Researcher: The target is a DinB family protein from Bacillaceae: MNKNFLNYHFWATNKVLDHLGTLPEGILSKEIPNVFPSILKTLEHLYAVESMWIQRIQGNNLSAFPEITFQNIPQAREAFSEVHSQYLAASNTEDNKLIYYQNTKGQMFCSQLWDIFIHIVNHGTYHRGNITSMLRQLGEKGISTDFIIYLRESHDKGI

The starting minibinder is: MISRAEALAILSRLERLHERVRREGSNEALREFARIMDRVRHSSDPLLQRIFRGVHQGALNEPGPRAALRAALAQ

The two are predicted to dock like this:
Amino acid sequence: MNKNFLNYHFWATNKVLDHLGTLPEGILSKEIPNVFPSILKTLEHLYAVESMWIQRIQGNNLSAFPEITFQNIPQAREAFSEVHSQYLAASNTEDNKLIYYQNTKGQMFCSQLWDIFIHIVNHGTYHRGNITSMLRQLGEKGISTDFIIYLRESHDKGI
Amino acid sequence: MISRAEALAILSRLERLHERVRREGSNEALREFARIMDRVRHSSDPLLQRIFRGVHQGALNEPGPRAALRAALAQ
């Protein structure tokens, strides 16, 4: 597993959180028509999915989708930082093991660990796009989190 | 090389663990299920490989495929 893809996801999440932290809190909770009804609800969903999958990776069964609320960006940043450190620890292996988990109907499935990491990164990219759309609906500027920008920023340190 | 009786016993243990996870949400049953599945995945034994492939494809989730897997091991 290329750890750069996970590290990209952590960087991109923090870039979005940094930008959102510069905005009035009323913007973050304002309800607008989109996939989720607000930027804050989109962040809560993103975190809930990441939290669910790290629990599954750790061998903990879940009977229901996690319900998560954030009061502000500092709280969200702390929550994401904690869950991302768990992903980083889980990624420290050469073993693409099978992770077993059940869905809400009690059916058991399995997925390869590296596919779960790819899923988390892709899921994050999808919802960061939704957040960018919401920012534009609210008259705010978006922020670019393209993978190539992450790679170039890492390269700037070497010259 | 394991016997067919030993293979059927392993399948029965996996079935009981699967049911405990389904009914109780047991973390311990889930982790033990995963440990057994890891062992059968890495075994060269043909009967253990048949268990792995069947369970990996979801045979324990439905009664028909479950019975078919058991019958295949009993041959």

Modeller: Every structure and outcome here is a computational prediction, not a measurement.

Researcher: What does L30I+F33V+N61R do to the binder?

Modeller: It ranks far below the starting design, which remains the template, meaning the best design so far. Binder L30 and F33 normally rest against target Y100 and M108, while binder N61 hydrogen-bonds to the M108 backbone. The variant has no reliable pose, and no single edit can be blamed.

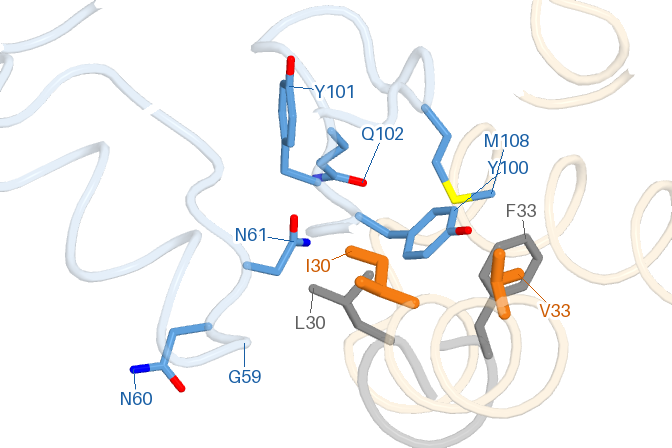
L30I and F33V near target Y100 and M108, with old side chains gray, new ones orange and target residues blue. Each close-up shows one of several predicted models, with close polar atoms joined by dashes; some don't hold up in repeat predictions, and the text doesn't count them.

Researcher: What about R31H, in the binder's second helix?

Modeller: The modelled interaction gets weaker. Arginine hydrogen-bonds to both the backbone of G59 and to N60 in a target loop. Histidine keeps only the G59 bond, and binder N27 also stops packing against N60, so the loop is probably held less well.

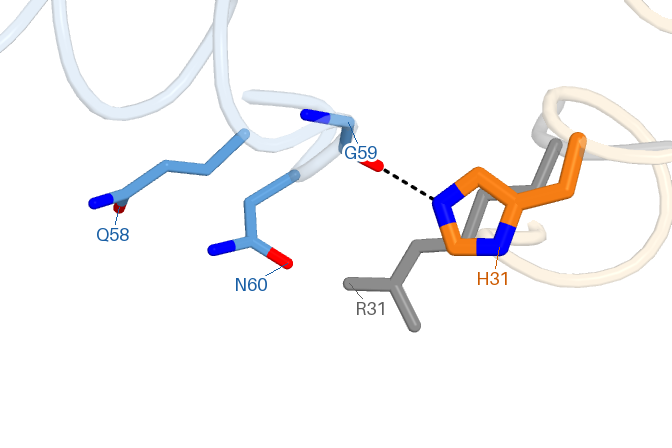
R31H beside target Q58, G59 and N60.

Researcher: And R31M?

Modeller: That ranks much lower, and the binder cannot be placed with confidence. Methionine is long and flexible but lacks arginine's hydrogen-bond donors, which may leave the target loop without a polar partner.

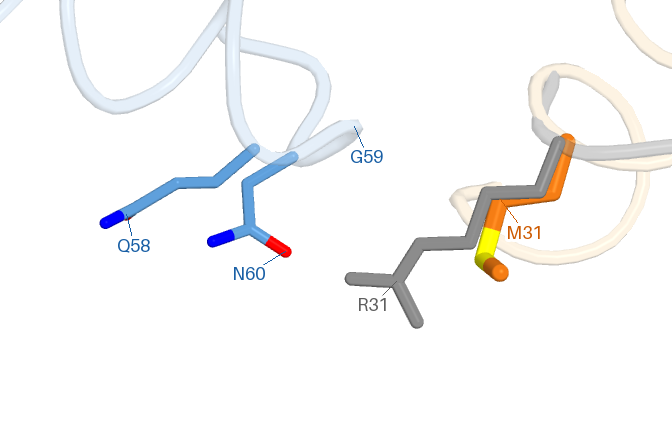
R31M beside target Q58, G59 and N60.

Researcher: How does A34D fare, one turn along?

Modeller: It ranks lower. Binder A34 lies against target Y100, and with aspartate the pose becomes uncertain. A larger, charged group is plausibly a poor fit against that aromatic ring.

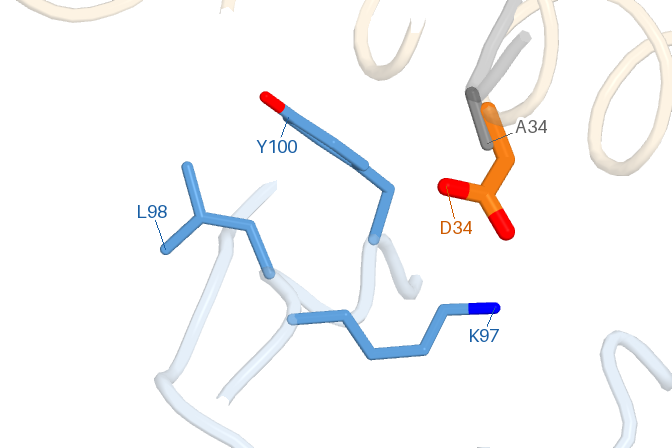
A34D near target K97, L98 and Y100.

Researcher: What happens with V21I+N27L+R31Q?

Modeller: The predicted interaction is far weaker, with no dependable pose. In the template, binder V21 touches target Q102 and M108, and binder N27 hydrogen-bonds to target N60 and the backbone of target N61. Leucine's side chain cannot make those bonds, though its effect is inseparable from the other edits.

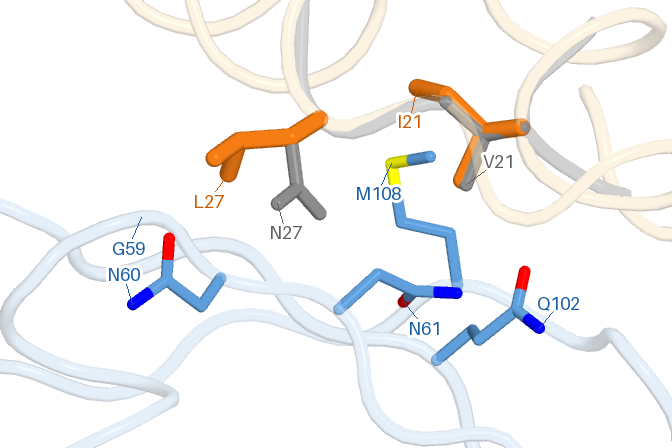
V21I and N27L laid onto the template's pose, near target N60, N61, Q102 and M108.

Researcher: And H18R, in the first helix?

Modeller: It ranks higher and becomes the template. Arginine lies against target M108, as histidine does. Elsewhere, binder L30, H56 and N61 lose their packing against target M108, C110 and Q107 respectively, so the contacts do not explain the gain.

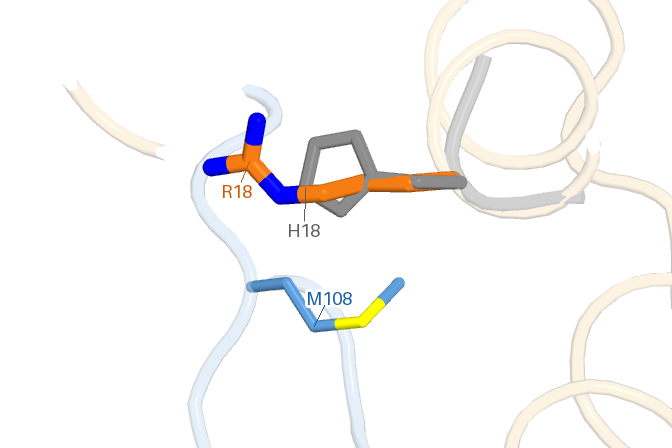
H18R beside target M108.

Researcher: What does R31S do?

Modeller: It weakens the modelled interaction. Serine makes no lasting contact with the target, probably because it is too short to reach G59 and N60 as arginine does.

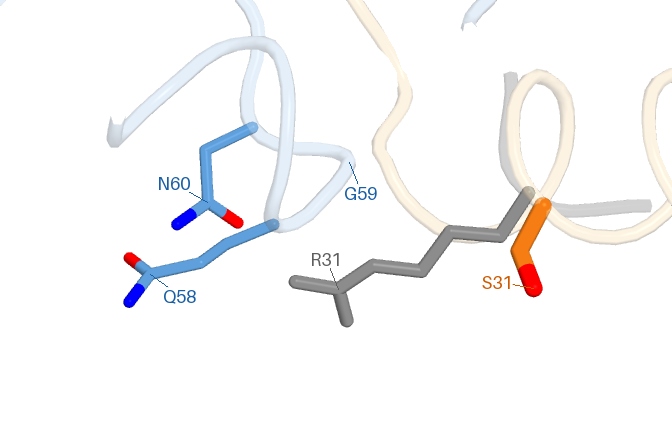
R31S with target Q58, G59 and N60.

Researcher: How about G25R+N27G+R41K?

Modeller: This variant ranks far lower and has no trustworthy pose. In the template, the binder's loop residue G25 only grazes target N61 and Q102, and binder R41 leans on target L98. Removing the hydrogen-bonding side chain of binder N27 is one possible cause, but it is not isolated.

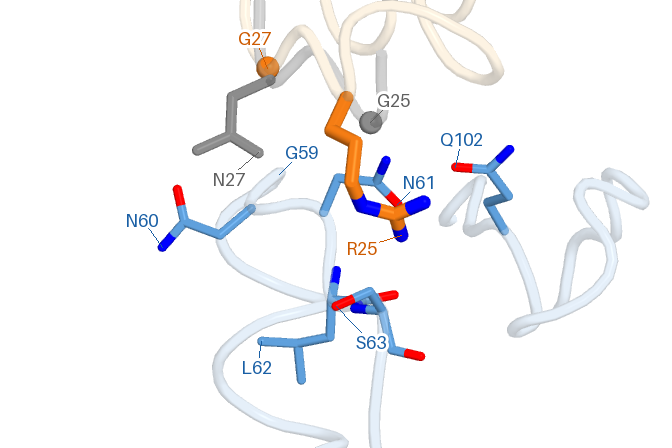
G25R and N27G near target N60, N61 and Q102.

Researcher: And M37Q, in the second helix?

Modeller: The modelled interaction gets much weaker. Glutamine still sits against target Y100, and binder H56 even regains target C110, so lost contacts are not the explanation. Methionine's nonpolar side chain may simply suit the ring better than an amide.

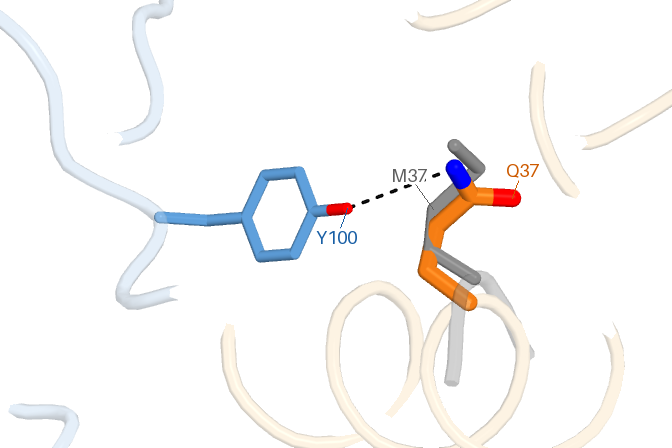
M37Q beside target Y100.

Researcher: What comes of R18A+R22Y+H42A?

Modeller: It ranks higher, and all three edits are carried forward. Binder R22 only skims target Q102 and G106, whereas Y22 packs against target K105 and G106. The backbones of binder A18 and Y22 both hydrogen-bond to target Q102, while binder position 42 has no stable contact before or after. Binder V21, H56 and N61 also gain packing, but the credit belongs to the edits as a set.

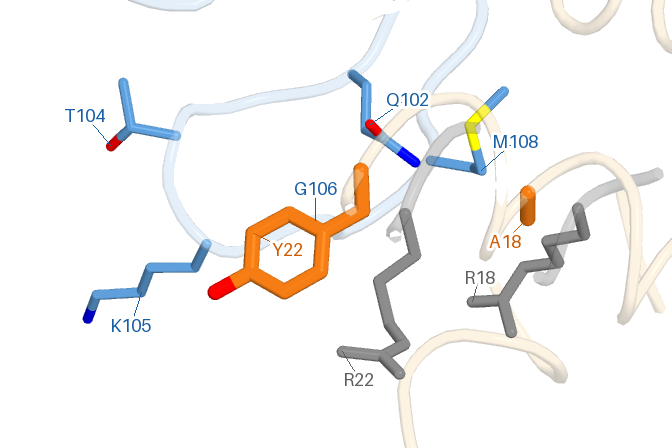
R22Y and R18A near target Q102, K105, G106 and M108.

Researcher: What about L30Y+R31E+F33L?

Modeller: It ranks far below the template, and its placement is uncertain. The edits reshape the nonpolar pair facing target Y100 and M108 and reverse the charge beside target G59 and N60. Either change could be responsible.

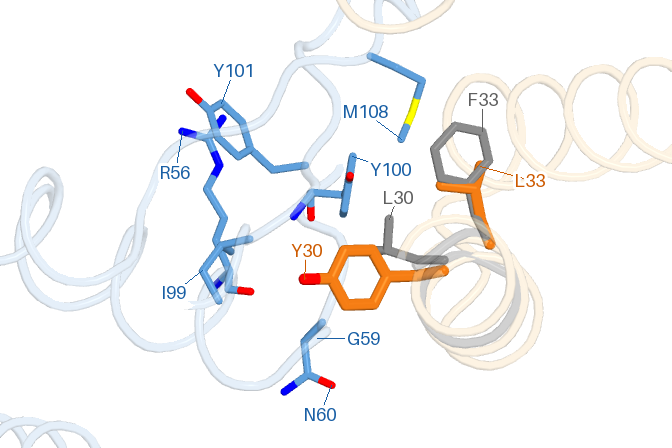
L30Y and F33L laid onto the template's pose, near target G59, N60, Y100 and M108.

Researcher: And R41E, in the second helix?

Modeller: The predicted interaction gets stronger, making this the template. Arginine packs against target L98, which glutamate hardly reaches. A negative charge might suit nearby target K97, but no salt bridge appears, so the contacts leave the gain unexplained.

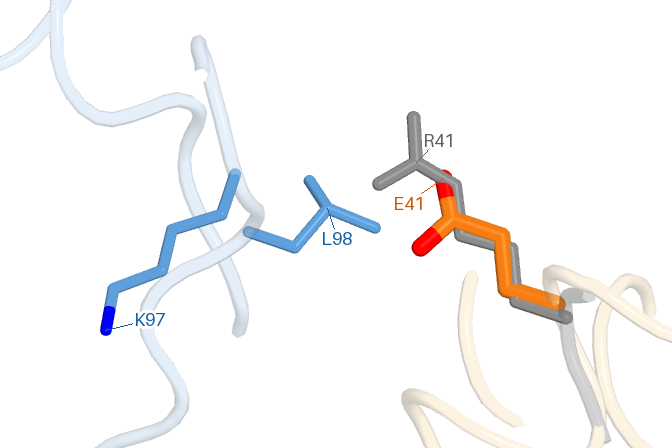
R41E near target K97 and L98.

Researcher: What does Y22R do?

Modeller: It ranks lower. Arginine keeps the backbone bond to target Q102 and the contact with G106 but loses K105, and binder A18 loses a contact with target M108. This isolates a benefit of tyrosine, whose ring probably fits beside lysine better than another positive side chain does.

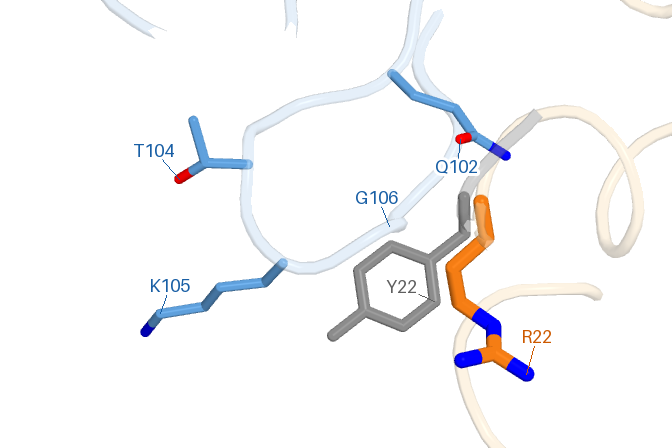
Y22R near target Q102, T104, K105 and G106.

Researcher: How does Y22N+N27K+R31F compare?

Modeller: Its modelled interaction is much weaker, and no clear pose emerges. It replaces both the ring against target K105 and the side chains bonding to target G59, N60 and N61, so it may disturb two loop contacts at once.

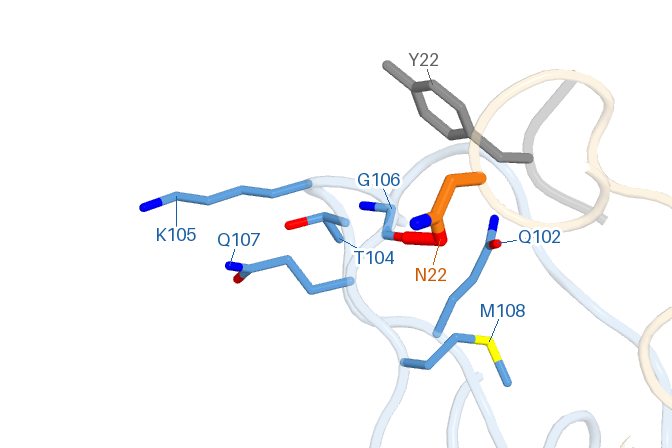
Y22N near target Q102, K105 and G106.

Researcher: And V21Q, in the first helix?

Modeller: That ranks lower. Glutamine keeps valine's packing against target N61 and Q102 and adds hydrogen bonds to both, while binder A18 loses target M108. The new bonds may not repay the cost of fitting a longer polar group and stripping away its water.

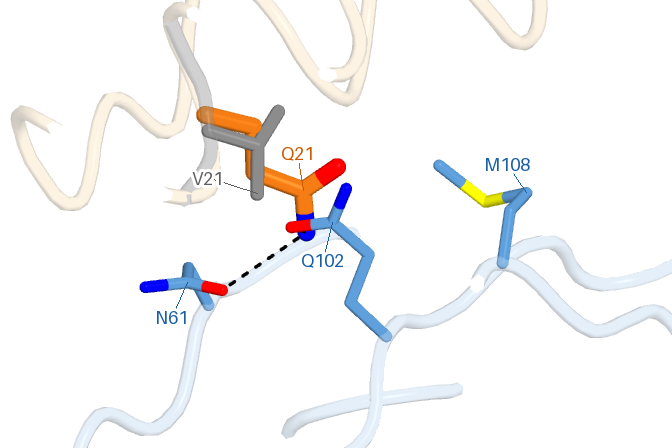
V21Q near target N61, Q102 and M108.

Researcher: What about A18F?

Modeller: The predicted interaction weakens. Phenylalanine still touches target M108, but the backbone bond to target Q102 disappears. The rigid ring may keep the first helix from settling close.

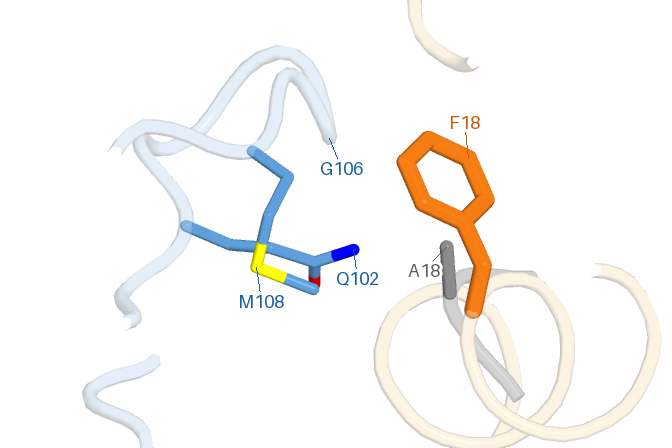
A18F near target Q102, G106 and M108.

Researcher: And V21A?

Modeller: It ranks higher and is kept. Alanine only brushes target N61 and Q102, where valine packs, and binder A18 loses target M108. However, binder Y22 gains a hydrogen bond to the backbone of target T104, and binder L30 gains contact with target G59 and M108. A smaller side chain seems to let its neighbours fit better.

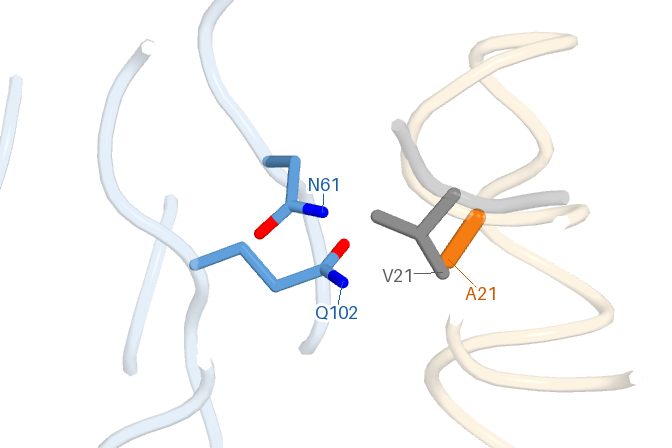
V21A beside target N61 and Q102.

Researcher: What does F52L do, in the third helix?

Modeller: The ranking is essentially unchanged, so the template keeps F52. Phenylalanine rests on target L98, whereas leucine only grazes target Y100. Binder E41 picks up L98, and binder E41 and H56 hydrogen-bond to Y100, while binder Y22 loses its bond to target T104. These shifts may cancel out.

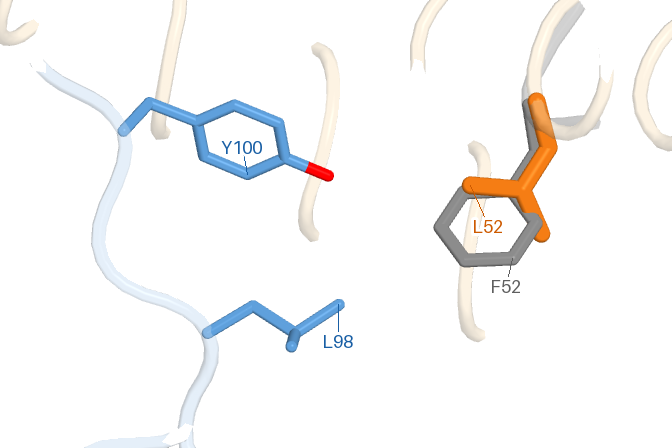
F52L near target L98 and Y100.

Researcher: Which design is best overall?

Modeller: The one carrying H18A+V21A+R22Y+R41E+H42A, which ranks far above the start and has a confidently predicted interface: MISRAEALAILSRLERLAERAYREGSNEALREFARIMDRVEASSDPLLQRIFRGVHQGALNEPGPRAALRAALAQ

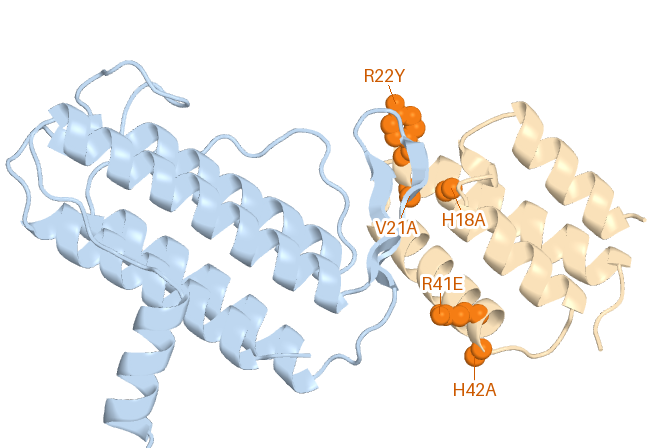
The final complex, with the target pale blue, the binder pale orange and side chains that differ from the start as orange spheres.

Researcher: What does this target want from a binder?

Modeller: The predictions favor nonpolar side chains against the target's strands: binder L30 and F33 on M108, binder F33 and M37 on Y100, and binder F52 on L98, though leucine does about as well there. Binder H56 meets target C110, and binder N61 bonds to the backbone of target M108.

At the target's G59 to N61 loop, they favor hydrogen bonds from binder R31 and probably N27. The evidence for binder N27, L30, F33 and N61 is less direct, because they change only in combinations. Near target Q102 to G106, they favor tyrosine at binder position 22, with alanines at 18 and 21. Glutamate is preferred to arginine at binder position 41.

On the binder, they argue against replacing R31, or placing aspartate at 34, glutamine at 21 or 37, or phenylalanine at 18.